Side-chain substitutions in a minibinder directed at ribosomal protein bS6

An exposed β-sheet poses a mixed chemical problem. Aromatic and aliphatic side chains lie among charged ones, and a binder must cover the former without stripping water from charges it cannot pair. The site considered here is such a sheet, with adjoining loops and a helix, on the small ribosomal subunit protein bS6 from an unclassified Marinitoga.

The target sequence is: MKERIYEVMFIVSPELSEENRNNEVEKVKNWIEEKVGGEIQHWERWGMRKLAYRTHQGYTEGDYTWGIFKATPDKVNALDGLFRINSQNTFRWQVFRREDLEKAEKIKQKKVEENKEVVVEEPVNSEE

The starting design, a helical minibinder of 71 residues, is: DELEEFARFFSEEEFEAAKEIFYRILKENGGKLSPKLIREAIDEAREELGLDDIMLLARFFSRLFYAAKLQ

Folding the sequences together gives this model.
């Protein structure tokens, strides 16, 4: 199995209406699920926040989204290209591999296989 | 250990203060780990410490969140 765990964060343009920003966030999620073939583990809309610096476009704020997903590395490269083509709407992004989460998952799986743990919800999938 | 990559971006004092913010928020949340803690820690670090790089803070706090999950 060659799946890896990735962290994504991106910022949607404040020039877009709230409805259009929501659509952009769903578009990125769809890229990950459909074009990359990735599996979303966490997805959180963090909302509009002031930027530390004024961007070239004159933005002083942006709409942040954060997520964790699993995907094969050869497919993840396509995501950067999609962001670059769509940079008018999503003007900043980062994607990083999370080797620490990959290790944590292997340890968790080994522990489950070695003993029958009583009711342990996977913390990664719970949100409160 | 896994947080050592962030040492070149934070002073030692900022590094420790940011960690304390996260654990304080976790404690206020009854010790319950939720991804919202990452967002809350970022907002607090920006206000309390003047650390303005949300992208960097997100990397830092998500690492800290998941490290806490292992324990």
């Amino acid at each position: 199995m060659k799946e890896r765990i990735y962290e994504v964060m991106f910022i949607v343009s404040p020039e877009l209406s709230e409805e259009n920003r929501n659509n952009e966030v769903e578009k990125v999620k769809n890229w990950i699920e459909e074009k990359v073939g990735g599996e979303i583990q966490h997805w959180e809309r963090w909302g509009m926040r002031k930027l530390a610096y004024r961007t070239h476009q004159g933005y002083t704020e942006g709409d942040y989204t954060w997520g964790i997903f699993k995907a094969t590395p050869d497919k993840v490269n396509a995501l950067d290209g999609l962001f670059r083509i769509n940079s008018q709407n999503t003007f900043r992004w980062q994607v990083f591999r999370r080797e620490d989460l990959e290790k944590a998952e292997k340890i968790k799986q080994k522990k489950v296989e070695e003993n029958k743990e009583v009711v342990v919800e996977e913390p990664v999938n719970s949100e409160e | 250990d896994e947080l050592e990559e962030f040492a070149r971006f934070f002073s030692e004092e900022e590094f420790e203060a940011a960690k304390e913010i996260f654990y304080r928020i976790l404690k206020e949340n009854g010790g319950k780990l939720s991804p919202k803690l990452i967002r809350e820690a970022i907002d607090e670090a920006r206000e309390e410490l003047g650390l303005d790089d949300i992208m960097l803070l997100a990397r830092f706090f998500s690492r800290l969140f998941y490290a806490a999950k292992l324990q």

All structures and outcomes here are computed rather than measured, and real binding may differ. Each round makes one or two substitutions in the parent sequence, the best design up to that point, and is judged against it.

1. R46Q+Y66F alters two hydrogen-bonding residues of the binder. Arg46, in helix 3, bonds to the backbone of target Lys50, while Tyr66, in helix 4, bonds to target His42 and rests against Leu101. The prediction suggests better binding, and the variant becomes the parent sequence. Gln46 only grazes target Lys50 and Ala52, whereas Phe66 settles among target His42, Trp66, Ile68 and Leu101. Losing the hydroxyl may let the ring fit this largely nonpolar pocket better, although the gain cannot be assigned to either substitution alone.

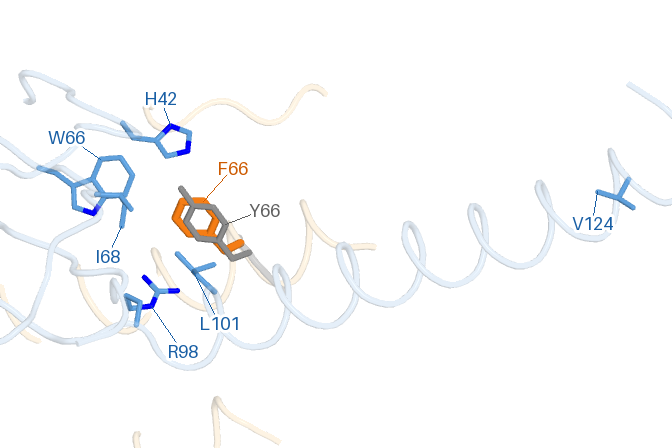
Y66F amid target His42, Trp66, Ile68 and Leu101, with the old side chain in gray, the new one in orange and target residues in blue. Only one of the repeated predictions is pictured each time, with dashes for its possible hydrogen bonds; the discussion ignores those that don't recur across predictions.

2. I42T changes a helix 3 isoleucine that lies against target Trp46. With this substitution, the predicted hold on the target tightens greatly, and the change is carried forward. Thr42 still touches Trp46, and binder Asp43 now packs against target Arg49. A smaller side chain plausibly lets the helix sit more comfortably over the bulky indole.

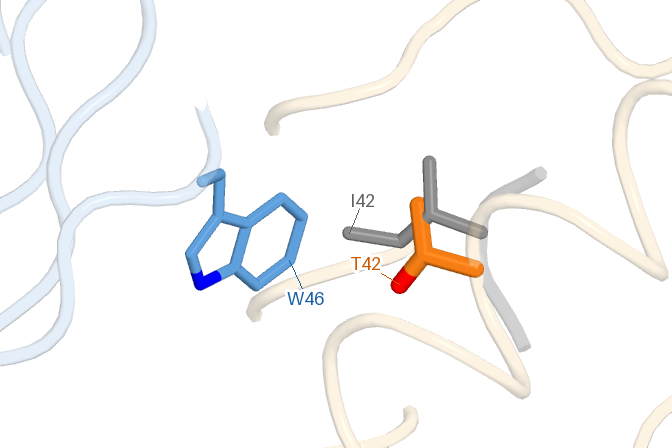
I42T beside target Trp46.

3. T42V replaces the hydroxyl of that threonine, which contacts target Trp46, with a methyl group. The substitution is predicted to be about affinity-neutral, so Thr42 stays. Val42 keeps the tryptophan contact, although binder Asp43 loses its packing against target Arg49. Since valine and threonine have nearly the same shape, their advantage over isoleucine probably comes from size more than polarity.

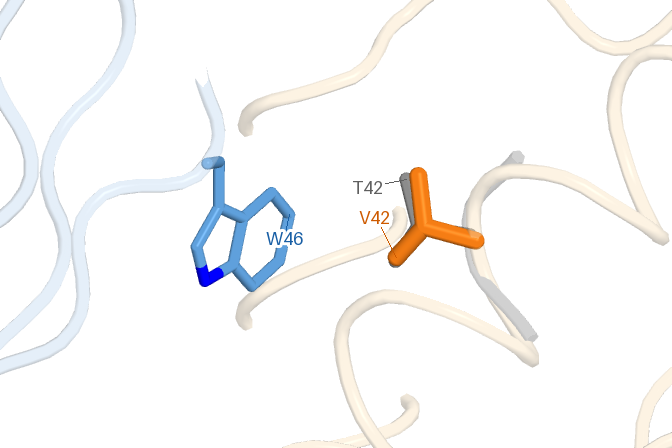
T42V beside target Trp46.

4. F66V puts a short, branched side chain in place of the binder ring that meets target His42, Trp66, Ile68 and Leu101. The calculation suggests much poorer binding. Val66 reaches only target Asp100 and Leu101, and several contacts elsewhere shift. Valine appears too small to fill the pocket, and this single substitution shows how much depends on the position.

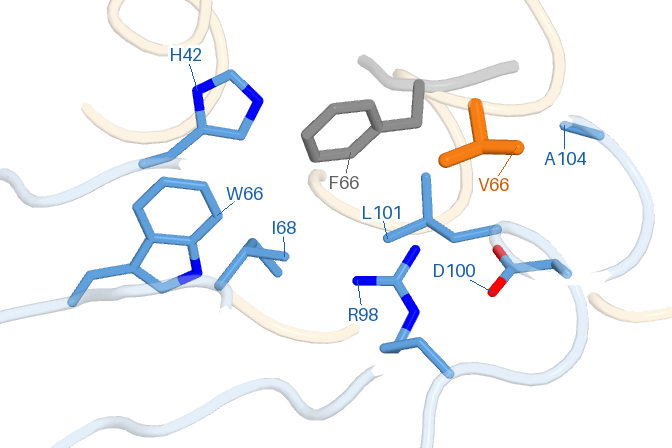
F66V with target His42, Trp66, Ile68, Asp100 and Leu101.

5. I54N introduces an amide in helix 4, where Ile54 leans on target Arg49 and Tyr64. The modelled hold is essentially unchanged, and the parent sequence stands. Asn54 keeps both contacts and hydrogen-bonds to target Arg49 and the Lys50 backbone, while binder Arg39 and Asp43 stop packing against Arg49. The new bonds may only repay the lost packing and the cost of desolvating the amide.

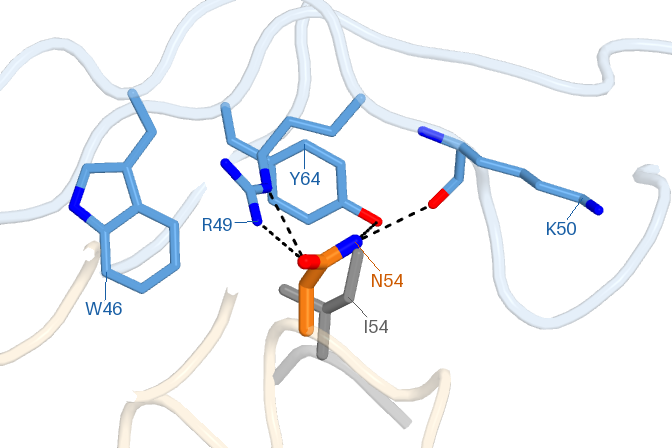
I54N with target Trp46, Arg49, Lys50 and Tyr64.

6. D52N+A58N changes a loop aspartate touching target Ala52 and a helix 4 alanine facing target Met9 and Trp46. The pair is predicted to be strongly affinity-reducing. Asn52 retains its contact, and Asn58 adds hydrogen bonds to target Glu7 and Trp66, but helix 3 loses packing against target Trp66 and Arg49. A larger, polar residue at position 58 may disturb a close fit, although the charge removed at position 52 could also matter.

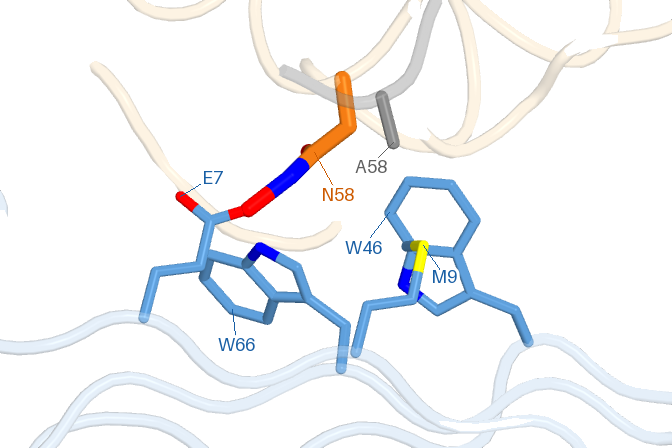
A58N with target Glu7, Met9, Trp46 and Trp66.

7. F65Y+L70N makes two helix 4 positions more polar: Phe65 has no persistent target contact, and Leu70 touches target Ala104. The prediction points to better binding, and both substitutions enter the parent sequence. Tyr65 likewise lacks a stable partner, and Asn70 still meets Ala104. Elsewhere, binder Ile54 gains contact with target Trp46, while binder Asp43 loses packing against target Arg49. These contacts do not clearly explain the improvement.

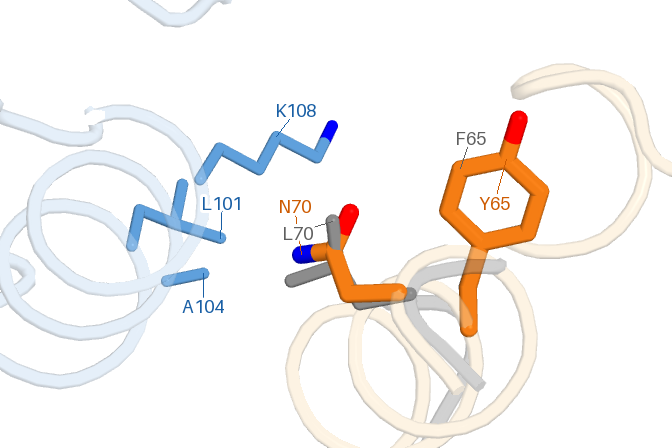
L70N and F65Y with target Leu101, Ala104 and Lys108.

8. I38L moves the branch point of a helix 3 side chain that rests on target Trp46 and Trp66. With it, the computed hold loosens. Leu38 touches both tryptophans, but binder Pro35 loses its contact with target Trp66. The two isomers are similarly hydrophobic, so shape is the likely cause.

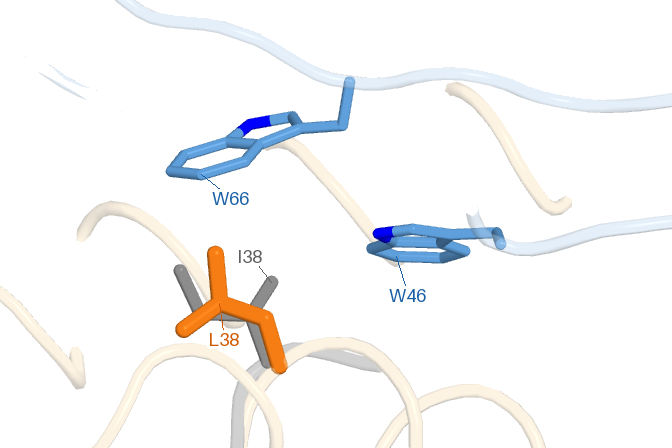
I38L beside target Trp46 and Trp66.

9. I54K+N70D places charges at both ends of helix 4, where Ile54 contacts target Trp46, Arg49 and Tyr64, and Asn70 contacts target Ala104. The expected effect is a large loss of affinity. No reliable binding arrangement emerges, so new contacts cannot be described. Repulsion between the lysine and target Arg49 is one possibility, but the aspartate may contribute too.

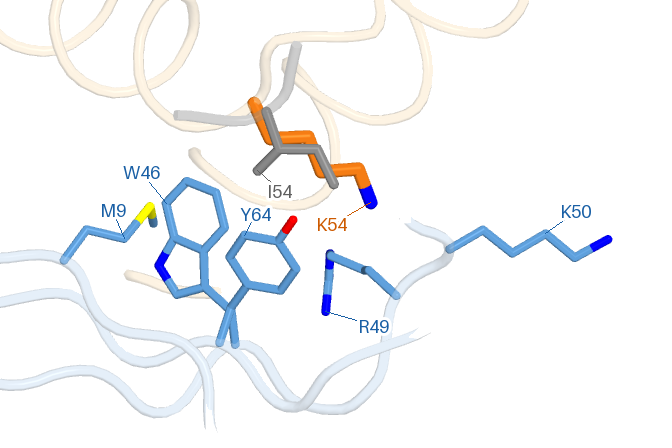
I54K, laid onto the pose of the parent sequence, near target Trp46, Arg49, Lys50 and Tyr64.

10. R39Y+M55F introduces two aromatic rings. Binder Arg39, in helix 3, lies against target Trp46 and Arg49. Binder Met55, in helix 4, nestles among target Met9, Ile11, Arg92, Trp93 and Gln94, with a backbone hydrogen bond to the last. Modelling suggests far poorer binding. Tyr39 keeps only the Trp46 contact, while Phe55 retains the methionine's neighbours and adds target Tyr64 but loses the hydrogen bond. A rigid ring may suit this pocket less well than flexible methionine, though its effect is not separated from that of R39Y.

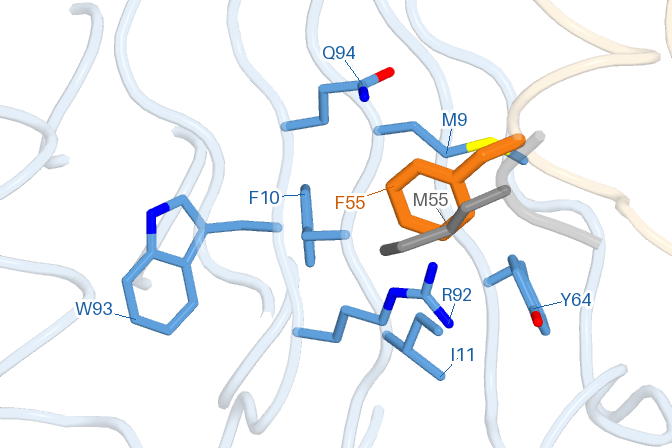
M55F among target Met9, Ile11, Tyr64, Arg92, Trp93 and Gln94.

11. R39E reverses the charge of binder Arg39, which touches target Trp46 and sits close to the similarly charged Arg49. The predicted hold scarcely changes, and arginine is retained. Glu39 stays on Trp46 and forms a salt bridge with Arg49, and another bridge appears between binder Lys36 and target Glu44. Such ion pairs may gain little over the interactions that the same charges make with water.

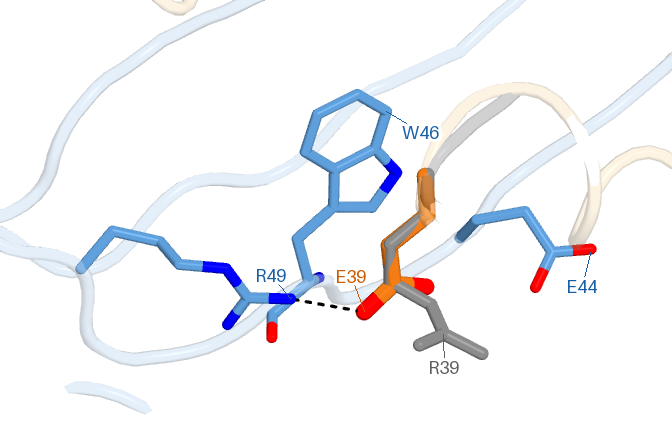
R39E with target Glu44, Trp46 and Arg49.

12. R39A+F66L trims the binder arginine that contacts target Trp46 and Arg49, and replaces the ring lodged among target His42, Trp66, Ile68 and Leu101. The combination is computed to be sharply affinity-reducing. The binder cannot be placed on the target with confidence. Loss of the aromatic ring would be an explanation consistent with round 4, but the shortened residue 39 may share responsibility.

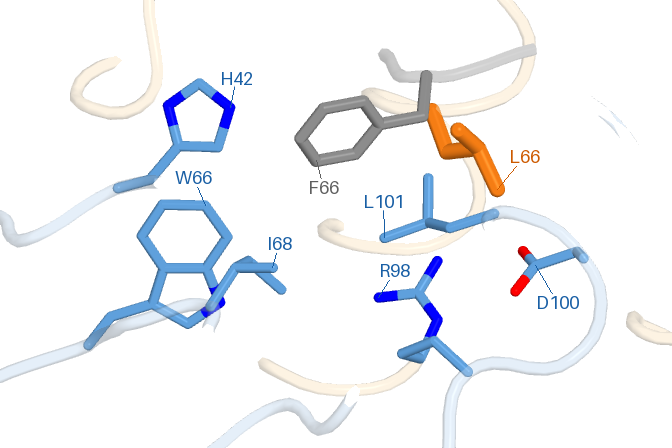
F66L with target His42, Trp66, Ile68 and Leu101.

13. A18M+A58G enlarges a helix 2 alanine that has no lasting target contact and removes the helix 4 methyl group facing target Met9 and Trp46. The prediction suggests roughly unchanged binding, and neither substitution is kept. Met18 finds no steady partner, and Gly58 only brushes target Glu7 and Trp46. Unless the two changes offset each other, the methyl group seems to contribute little.

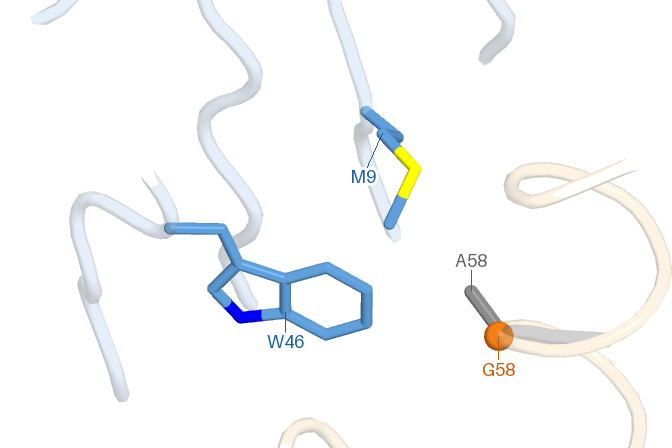
A58G opposite target Met9 and Trp46.

14. N70R puts a long, positively charged side chain near the binder's C-terminus, where Asn70 touches target Ala104. The modelled hold remains about the same, leaving the parent sequence in place. Arg70 meets the same alanine and forms no salt bridge, which suggests a peripheral position with room to spare.

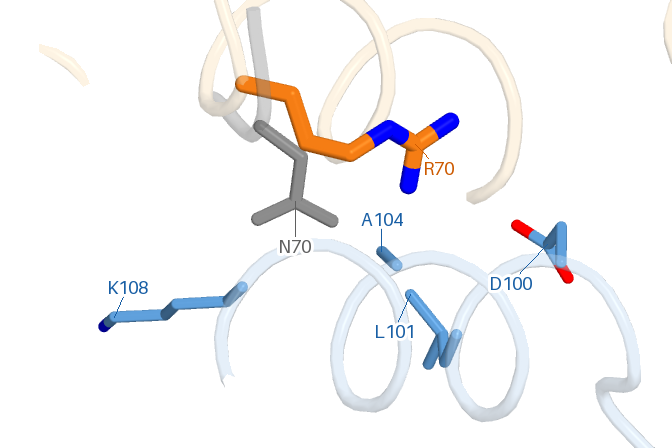
N70R with target Asp100, Leu101, Ala104 and Lys108.

15. T42M+D52F adds hydrophobic bulk at binder Thr42, on target Trp46, and at binder Asp52, on target Ala52. The pair is predicted to reduce affinity greatly. Both new residues keep those partners, but binder Ile54 loses contact with target Trp46 and Arg49. Crowding by methionine would fit the size preference seen at position 42, although this variant, like that of round 6, also lacks the loop aspartate.

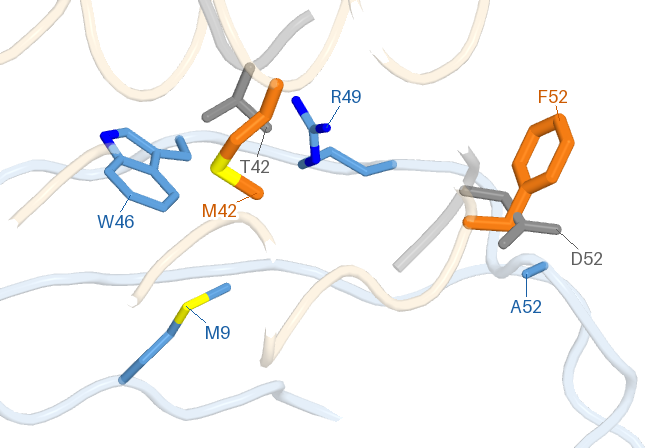
T42M and D52F with target Met9, Trp46, Arg49 and Ala52.

16. I38F+D43I alters helix 3, where Ile38 contacts target Trp46 and Trp66, and Asp43 forms a salt bridge with target Arg49. The calculation indicates poorer binding. Phe38 meets both tryptophans and Ile43 touches Arg49, but that bridge is gone and binder Pro35 no longer packs against target Trp66. A new bridge from binder Asp53 to target Arg92 apparently does not compensate. Either the altered shape or the lost charge could be responsible.

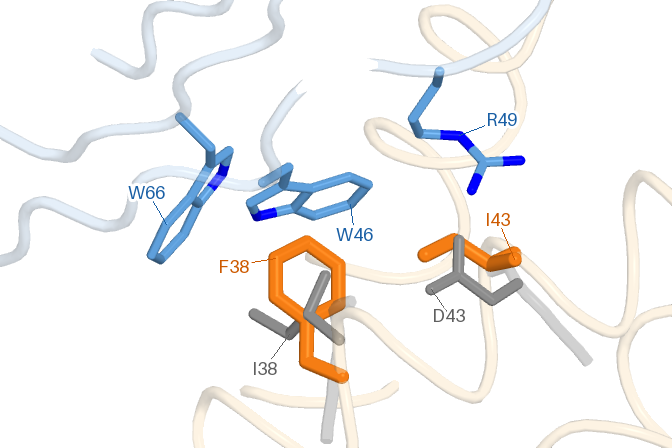
I38F and D43I with target Trp46, Arg49 and Trp66.

17. I54L+A58N changes successive turns of helix 4, where Ile54 meets target Trp46, Arg49 and Tyr64, and Ala58 meets target Met9 and Trp46. With this pair, the expected hold loosens. Leu54 no longer reaches Trp46, and although Asn58 hydrogen-bonds to target Trp66, binder Met55 loses its backbone bond to target Gln94. As in round 6, asparagine may gain a local bond at the expense of the surrounding fit, though neither round tests it alone.

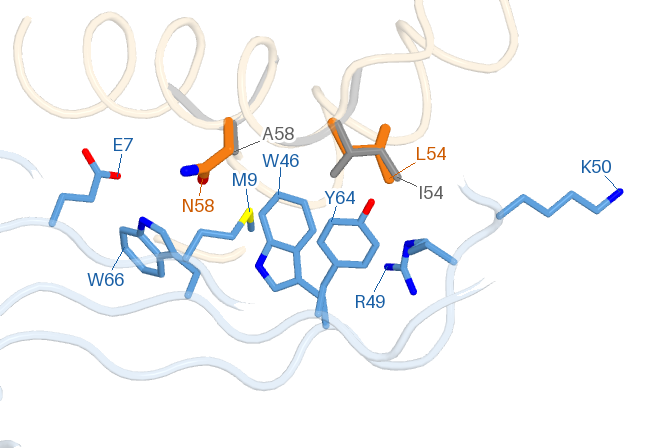
I54L and A58N with target Met9, Trp46, Arg49, Tyr64 and Trp66.

18. E2Y+A58G replaces binder Glu2, which lies against the similarly charged target Asp100, and binder Ala58, which touches target Met9 and Trp46. The pair is computed to be about affinity-neutral and is not adopted. Tyr2 makes no persistent contact, Gly58 only skims target Glu7 and Trp46, and the backbone bond from binder Met55 to target Gln94 disappears. Glycine again seems tolerated, and losing that bond need not by itself be costly.

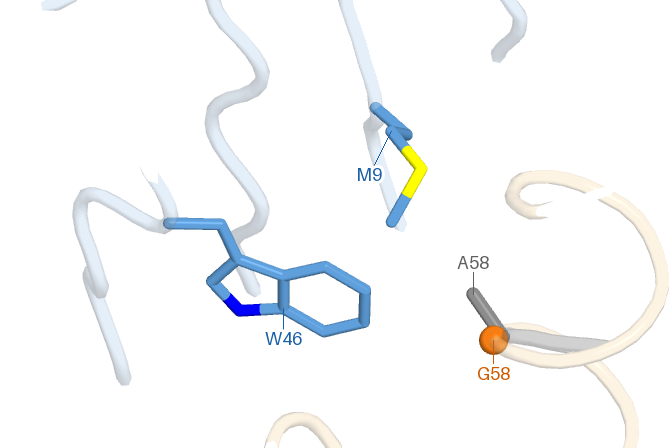
A58G beside target Met9 and Trp46.

19. K69A shortens a helix 4 lysine that has no stable contact with the target. The prediction suggests essentially unchanged binding, so the lysine remains. Ala69 also lacks a partner, as is consistent with a position outside the working interface.

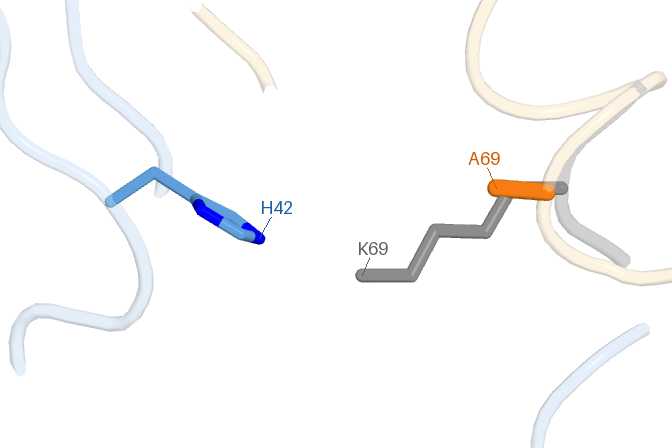
K69A with target His42.

The best design is the parent sequence established in round 7. It carries I42T+R46Q+F65Y+Y66F+L70N, has a confidently modelled interface, and is predicted to bind far better than the starting design.

Its sequence is: DELEEFARFFSEEEFEAAKEIFYRILKENGGKLSPKLIREATDEAQEELGLDDIMLLARFFSRLYFAAKNQ

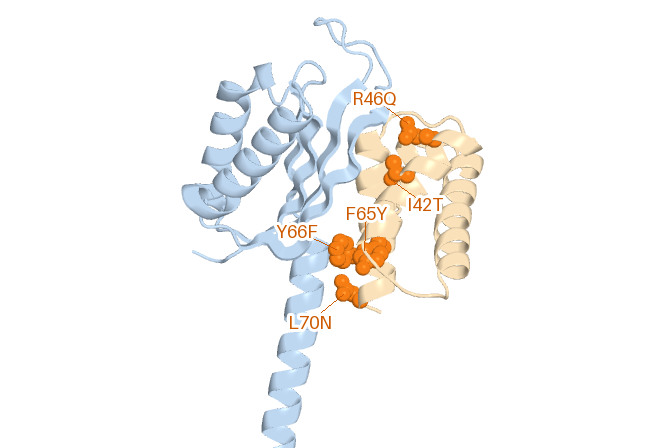
The whole final complex, with the target in pale blue, the binder in pale orange and the side chains that differ from the start as orange spheres.

The predictions favor a binder whose helices 3 and 4 fit closely over the nonpolar residues of the sheet. The clearest preferences are phenylalanine at binder position 66, in the pocket of target His42, Trp66, Ile68 and Leu101, and a compact threonine or valine at position 42, over target Trp46. Isoleucine is preferred to leucine at position 38. Evidence from paired substitutions more tentatively supports methionine at 55, alanine or glycine at 58, and aspartate at 43 and 52. Position 54 accepts isoleucine or asparagine. Binder Ser62 hydrogen-bonds to target Glu7 and Arg98, and binder Arg63 pairs with target Asp100, but neither is tested by substitution.

The predictions disfavor a smaller aliphatic residue at binder position 66 and extra bulk at 42, and, less certainly, aromatic rings at 38 or 55, asparagine at 58, and lysine at 54 combined with aspartate at 70. Additional hydrogen bonds and salt bridges bring no predicted gain in these rounds, so side-chain size and shape appear to be the better guide at this site.